The surface this nanobody covers on its target, a DUF3168 domain-containing protein, combines a largely hydrophobic helical patch with a neighbouring strand and the loop that follows it.

The target: MLGIKGYIMSLTAGQQAMIARIINMPGRPNLVLPAGPAADCPRYVVQEAGGAQRTVGLDGHTDSTPEIIVRVETNTKYSVENAELVAALVALFRPGDRFDGVTIIDAPLPRPALPTTRGIYAVPIRIRGQYSF

The starting nanobody: QVQLVESGGGLVQAGGSLRLSCAASGSTSNILLMGWYRQAPGKQREVVATSWRTGLPIYADSVKGRFTISRDNDKNTVDLQMNNLKPEDTADYYCRADVVSSTGVVKPYWGQGTQVTVSS

In silico complex, binder last:
């Protein structure tokens, strides 16, 4: 696993734009980038991209189809809150939205909740777009 | 802990220019985004421009082509050059830094703000 500085340096321009959009989201919960143990719930946790992550060039914008995965994590007793936080992310990245060179083509898709561990209810969401150079 | 100090606000005629500056001090090595937000009377605070430490600047649509953000990572400053100012740009302008901890948690820090008034 990359340390936090290494993770930040690995981000493509499209991924940076998506994460900045979440950072600037009004009323967002705690936001955690991949580095280690996380803040208190509720939280958005950006996962390191697994699999087909494209190589970032020196200028950071070679990836035309940027993707991030965000886990929405809440305590199990707050599963309604989880659904609301999922909906907020879906609404932030609607098809046709354009920002900072990114165009959202498909609505973000929540994946099935992960098995509950230590009282954490987690729903992963894939957010993907097209990046115009 | 990050402290932010803004400067450069004031009164200017429409079509004029101002340059805002913000200096960060404290634990500045972990600042991810630095940027400017604004809040007009009776309106919600909105993002104006942000600068990723390692990426391209990000602008609100209403200011593209007129405002330029610049960031100096050595001095830990972020400046906003505002050109062709319009009365609708009148607002309190706030510097914001988004700081990431060693555990990956992102927290915002705000300056106290500087007033920009654009007269017609």
């Amino acid at each position: 696993m990359l340390g936090i500085k290494g993770y930040i340096m690995s981000l493509t321009a499209g991924q940076q734009a998506m994460i900045a959009r979440i950072i600037n989201m009004p009323g967002r919960p705690n936001l955690v980038l991949p580095a280690g143990p996380a803040a208190d719930c509720p939280r958005y946790v950006v996962q390191e991209a697994g699999g087909a992550q494209r190589t970032v060039g020196l200028d950071g914008h070679t990836d035309s189809t940027p993707e991030i995965i965000v886990r929405v994590e809440t305590n199990t007793k707050y599963s309604v809150e989880n659904a609301e936080l999922v909906a907020a992310l879906v609404a932030l990245f609607r098809p046709g939205d354009r920002f900072d060179g990114v165009t959202i083509i498909d609505a973000p898709l929540p994946r099935p909740a992960l098995p509950t561990t230590r009282g954490i209810y987690a729903v992963p969401i894939r957010i993907r777009g097209q990046y115009s150079f | 802990q990050v402290q932010l100090v803004e400067s450069g606000g004031g009164l200017v005629q429409a079509g004029g220019s101002l340059r805002l500056s913000c200096a960060a001090s404290g634990s500045t090595s972990n600042i991810l985004l630095m940027g400017w937000y604004r809040q007009a009377p009776g309106k919600q605070r909105e993002v104006v421009a942000t600068s990723w430490r390692t990426g391209l600047p990000i602008y609100a649509d209403s200011v593209k082509g007129r405002f330029t953000i610049s960031r100096d990572n050595d001095k830990n400053t972020v400046d906003l050059q505002m050109n062709n100012l319009k009365p609708e740009d009148t607002a309190d302008y706030y510097c914001r830094a988004d700081v990431v901890s060693s555990t990956g948690v992102v927290k915002p820090y705000w300056g106290q703000g500087t007033q920009v008034t654009v007269s017609s």

Every structure here is modelled, and every effect on binding is predicted from those models rather than measured. Numbering is sequential along each chain. Substitutions are always in the binder, and each variant starts from the incumbent, the best design so far.

## Variant 1

We begin with L32->F/T54->S/R96->E. L32 in CDR1 rests on target I8, T54 in CDR2 on target M9, and R96 in CDR3 sits near the like charge of target R28. On the matter of these substitutions, predicted binding suffers badly. No reliable pose emerges. Glutamate should relieve the repulsion, but phenylalanine may crowd the helix.

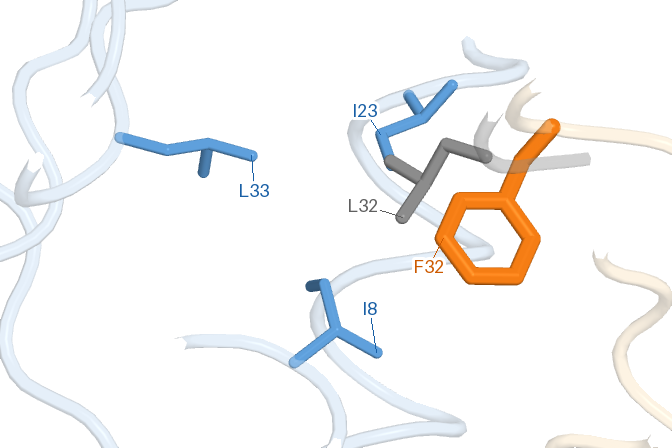
L32->F beside target I8, I23 and L33, with the old side chain gray, the new one orange and the target's residues blue. Here and below, any dashes link polar atoms that lie close in one sampled model; some don't hold up in repeat predictions, and the text doesn't count them.

## Variant 2

Next comes T54->Q/G104->A/P108->K. T54 meets target M9, G104 in CDR3 pairs backbone to backbone with target L33, and P108 has no steady partner. This variant's predicted engagement with the target fades sharply. Its placement is uncertain, so contacts cannot tell us which substitution is responsible.

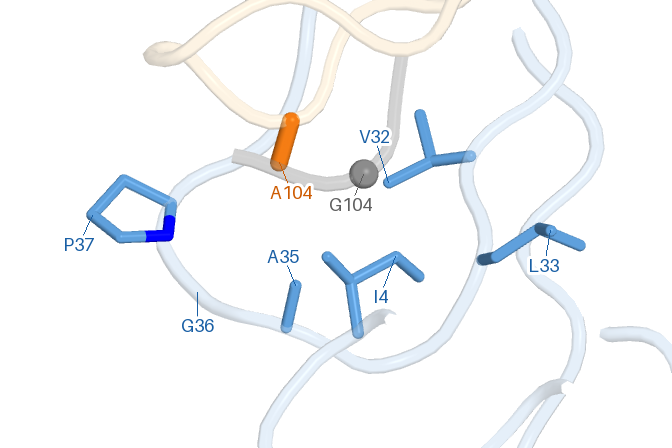
G104->A, laid onto the incumbent's pose, near target I4, L33 and A35.

## Variant 3

In N30->F/I58->V/V105->T, the old residues respectively graze target K5, lean on target D100 and cover target A39. With the binder so altered, its predicted grip is greatly loosened. The model finds no convincing arrangement; a shorter residue at 58 and a more polar one at 105 may weaken peripheral packing.

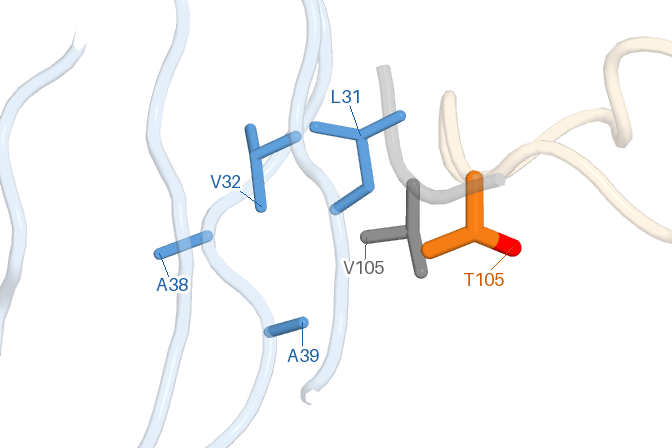
V105->T near target L31, V32 and A39.

## Variant 4

Now take R53->L/I58->Q/T103->Q. In CDR2, R53 has no lasting contact and I58 lies against target D100, while T103 in CDR3 skims the target's strand and loop. Introduced together, these substitutions improve predicted binding, and this becomes the incumbent.

L53 now packs against target I8, Q58 stays on target D100, and Q103 brushes target V32 and G36. A new hydrophobic contact is a plausible reason, though leucine is not tested alone.

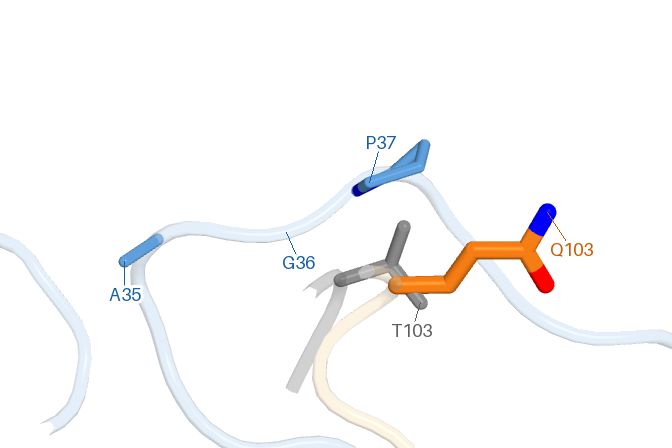
T103->Q near target A35, G36 and P37.

## Variant 5

G55->T/Q58->H/Q103->T replaces a CDR2 glycine with no steady contact, the glutamine on target D100, and the glutamine brushing target V32 and G36. Here, predicted binding suffers heavily. There is no dependable pose to explain it, although branched threonine may distort a turn that glycine allows.

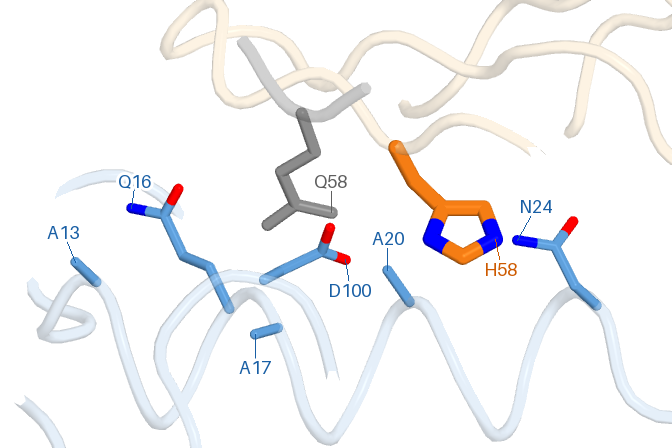
Q58->H near target Q16, A20 and D100.

## Variant 6

Consider T54->A/R96->M/V100->L. T54 lightly touches target M9 and Q16, R96 hydrogen-bonds to the backbone of target I23 close to target R28, and V100 sits on target I4. Engagement likely fades a great deal. The binder cannot be placed with confidence; losing arginine's hydrogen bond may outweigh any relief from repulsion.

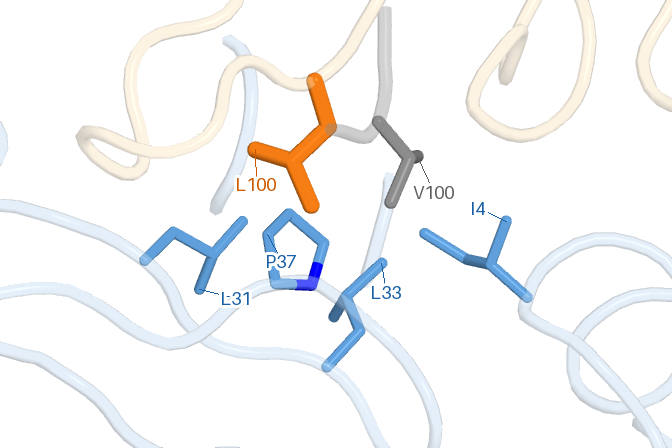
V100->L near target I4, L31 and L33.

## Variant 7

S29->Q/W52->H/V106->F reaches all three CDRs. S29 grazes target K5, and W52 spreads over target Q16, I19, A20 and I23. V106 packs against target L31 and L33, pairing with the backbone of the former. The binder's modelled grip is thereby much loosened. No clear pose remains. Histidine offers the helix less hydrophobic surface, and phenylalanine may be too bulky beside the strand.

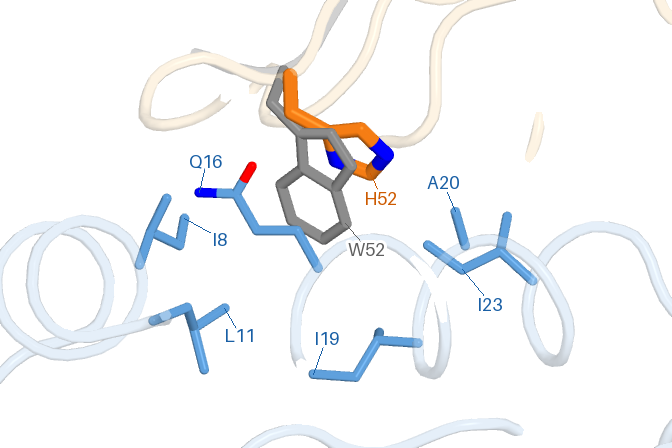
W52->H, laid onto the incumbent's pose, near target Q16, I19, A20 and I23.

## Variant 8

S29->D/D98->E changes the serine near target K5 and lengthens the CDR3 aspartate resting on target I23. When introduced into this binder, the pair impairs predicted binding. The pose is unresolved, but a longer acid may fit poorly against isoleucine.

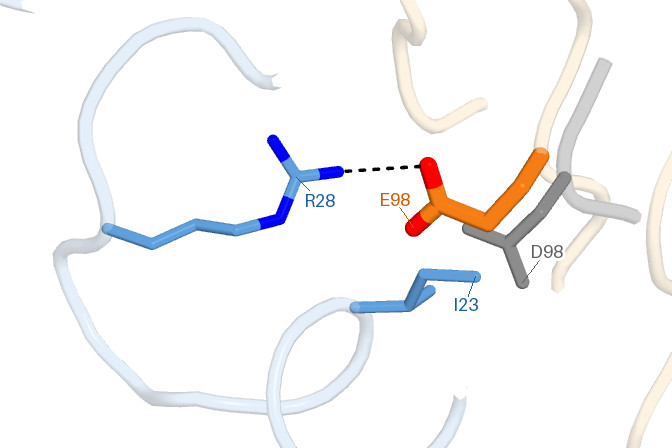
D98->E near target I23 and R28.

## Variant 9

In T28->I/L33->I/S102->E, only binder L33 starts with a steady partner, target I23. This variant's engagement is predicted to intensify, and it becomes the incumbent.

I28 makes no steady contact, I33 just brushes target A20 and I23, and E102 grazes target A35. Framework Y37 loses its hydrogen bond to target N24, while R96 leaves target I23 and R28 and bonds to target N24. Less repulsion may help, but the contacts do not clearly explain the gain.

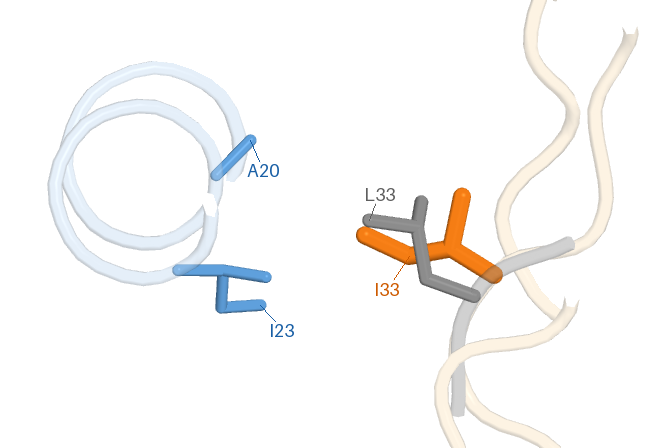
Binder L33->I near target A20 and I23.

## Variant 10

D98->L/G104->D/V106->A lies wholly in CDR3. D98 skims target I23. G104 and V106 pair with the backbones of target L33 and L31, and V106 also packs among target I23, L31 and L33. On this combination, predicted binding suffers severely. No trustworthy pose appears. Alanine probably removes packing that supports the strand pairing.

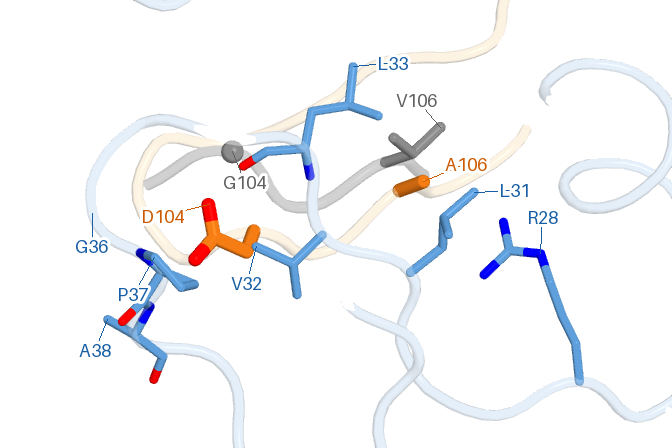
V106->A and G104->D, laid onto the incumbent's pose, near target R28, L31 and L33.

## Variant 11

L53->R/E102->S/Q103->T restores three starting residues. L53 lies on target I8, while E102 and Q103 lightly touch the target's loop. Predicted engagement fades markedly. R53 only grazes target I8, and S102 and T103 remain marginal. As in variant 4, the pattern suggests that leucine suits this hydrophobic spot better than a charged side chain.

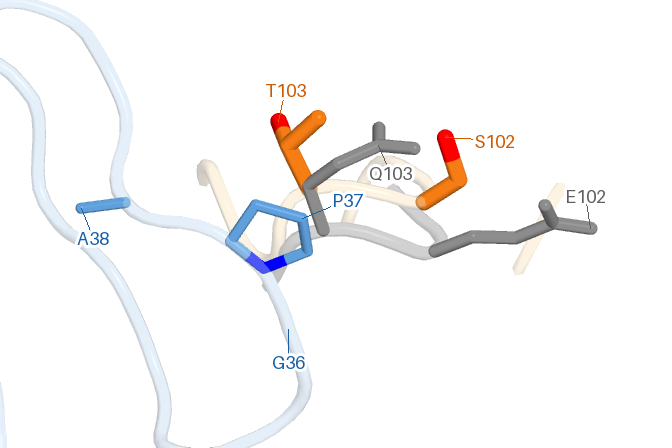
Q103->T and E102->S near target G36, P37 and A38.

## Variant 12

The binder is next altered by D98->W/E102->D, at residues that brush target I23 and A35 respectively. Its expected grip is loosened considerably. The model settles on no firm placement; perhaps tryptophan is too large for the space at 98.

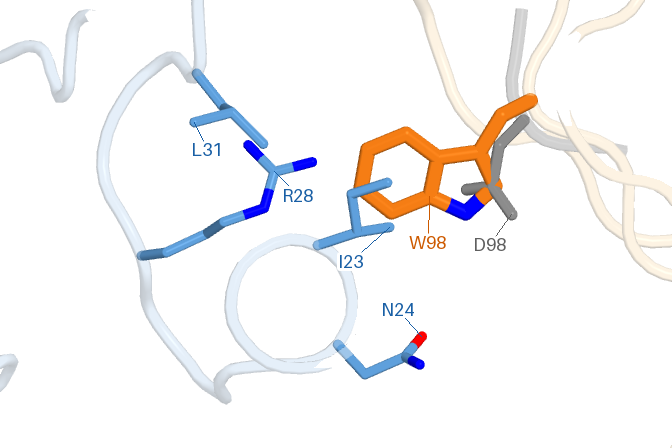
D98->W, laid onto the incumbent's pose, near target I23, N24 and R28.

## Variant 13

With L32->P/W52->V/D98->R, we replace the leucine on target I8, the tryptophan across target L11, Q16, I19 and A20, and the aspartate beside target I23. These substitutions greatly impair predicted binding. No credible pose results. Proline may bend CDR1, and valine is unlikely to cover the helix as tryptophan does.

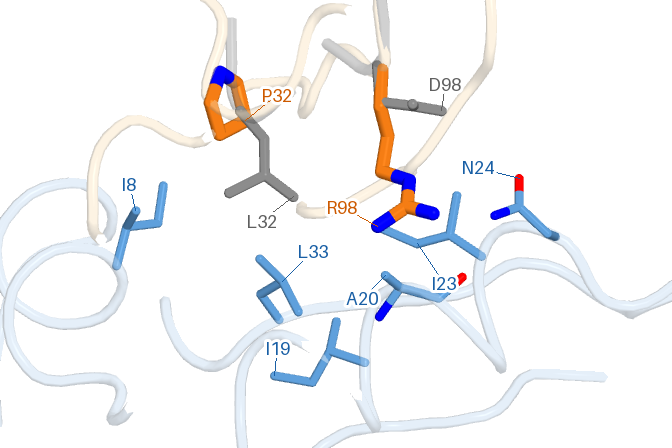
D98->R and L32->P, laid onto the incumbent's pose, near target I8, I23 and N24.

## Variant 14

In I33->P/R96->D/D98->Y, I33 and D98 both graze target I23, and R96 hydrogen-bonds to target N24. For this trio, predicted binding suffers greatly.

The binder adopts a different pose, with P33 on target A91, D96 in a salt bridge with target R94, and Y98 against target V90, A91 and R94. Attractive as these contacts look, they probably reflect disruption of the original fit.

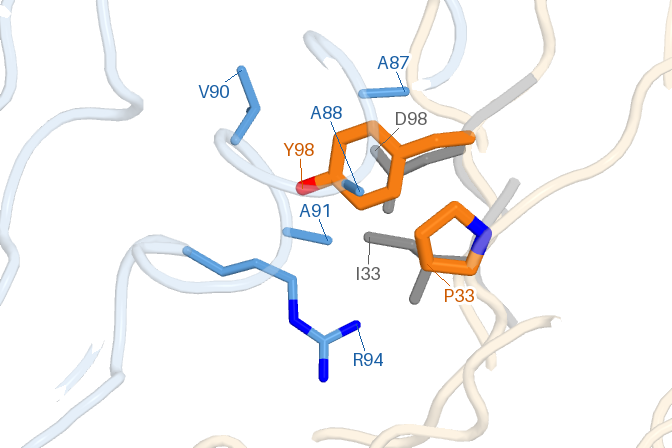
D98->Y and I33->P near target V90, A91 and R94, with the old binder laid onto the new pose.

## Variant 15

R96->T/D98->S/G104->R changes the arginine bonded to target N24, the aspartate near target I23 and the glycine paired with target L33. This variant's engagement likely fades steeply.

R104 keeps the backbone pairing and adds packing on target I4 and A35, and S98 rests on target I23. But T96 has no steady partner, and L53 slips off target I8. Those losses may outweigh the gains, which include a restored bond from Y37 to target N24.

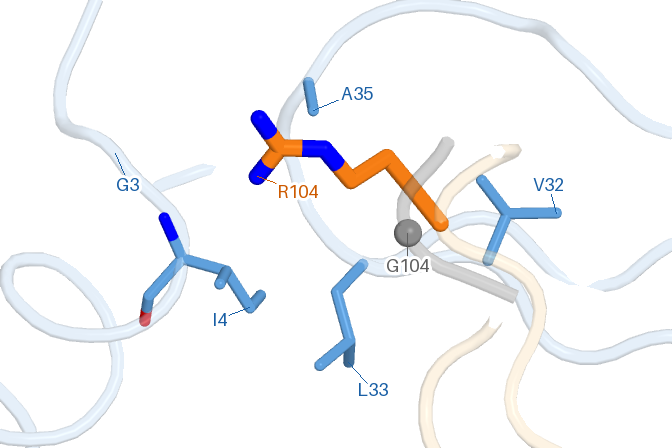
G104->R near target I4, L33 and A35.

## Variant 16

L53->I/R96->P alters the binder where it meets target I8 and bonds to target N24. Its computed grip is thereby loosened drastically. The pose is uncertain. Proline cannot supply arginine's hydrogen bond and may deform the base of CDR3, while isoleucine may fit less well than leucine.

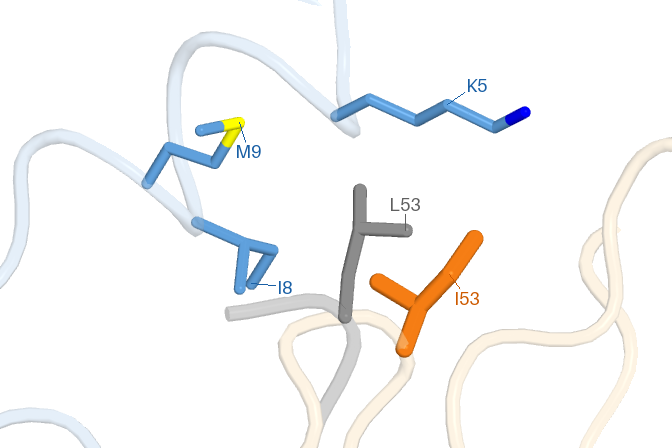
L53->I near target K5, I8 and M9.

## Variant 17

Now consider P57->L/G104->R. P57 in CDR2 has no steady contact, and G104 pairs with the backbone of target L33. When introduced into this binder, the pair greatly improves predicted binding, giving a new incumbent.

R104 keeps that pairing, packs against target I4, L33 and A35, and hydrogen-bonds to the backbones of target P34 and A35. L57 has no steady contact, yet nearby T54 settles on target I8 and Q16, and L56 on target A13. V105 leaves target A39.

Arginine may fasten the target's loop while removing proline lets CDR2 adjust. Variant 15 also carries R104, so its value appears to depend on the accompanying substitutions.

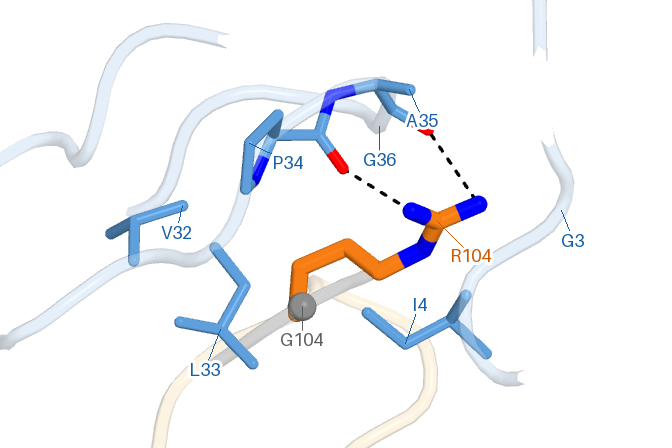
G104->R near target I4, L33, P34 and A35.

## Variant 18

I33->L/L53->V/V105->I exchanges similar hydrophobic residues. I33 skims target A20 and I23, L53 covers target I8, and V105 lies on target N30. On the matter of these exchanges, predicted binding suffers badly.

Binder L33 packs against target I23 and I105 against target A39, but V53 hardly reaches target I8, and R96 is again near target R28. Thinner packing at 53 and renewed repulsion are plausible causes.

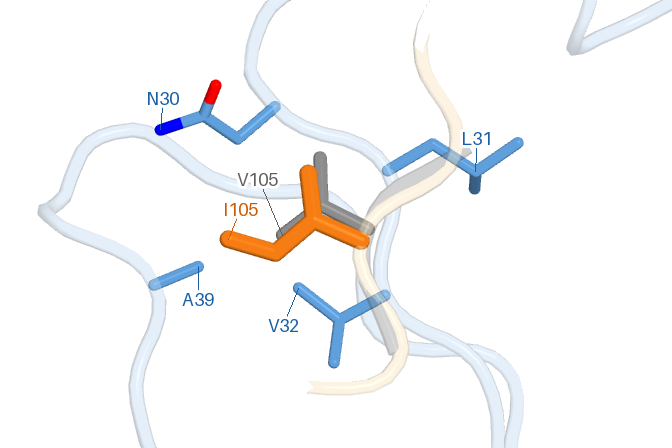
V105->I near target N30, V32 and A39.

## What this target wants

The best design overall is variant 17, predicted to bind far better than the start. It carries T28->I/L33->I/R53->L/P57->L/I58->Q/S102->E/T103->Q/G104->R.

Its sequence: QVQLVESGGGLVQAGGSLRLSCAASGSISNILIMGWYRQAPGKQREVVATSWLTGLLQYADSVKGRFTISRDNDKNTVDLQMNNLKPEDTADYYCRADVVSEQRVVKPYWGQGTQVTVSS

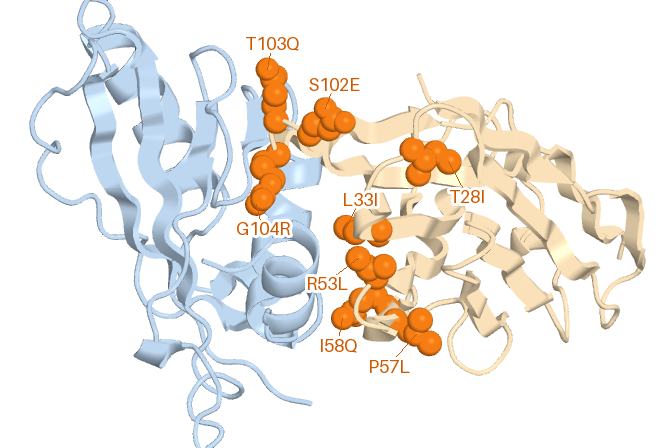
The final complex, with the target pale blue, the binder pale orange and side chains that differ from the start as orange spheres.

On the helical patch, the predictions favor hydrophobic cover: a broad aromatic at binder 52 over target Q16, I19 and A20, and leucines at 32 and 53 against target I8. Polar residues complete this side, with T54 bonding to target Q16, R96 bonding to target N24 clear of target R28, and Q58 resting on target D100.

Along the strand, they favor backbone pairing through binder 104 and 106, supported by valines at 100, 105 and 106. Arginine at 104, accompanied by leucine at 57, offers both a long packing surface and hydrogen bonds to the target's loop.

Because the substitutions come in groups, the warnings are tentative. The predictions disfavor shrinking W52, replacing L53 with a charged or beta-branched residue, resizing V106, and putting proline at 32, 33 or 96. They also favor keeping R96 and D98, since every variant that replaces either is predicted to bind less well.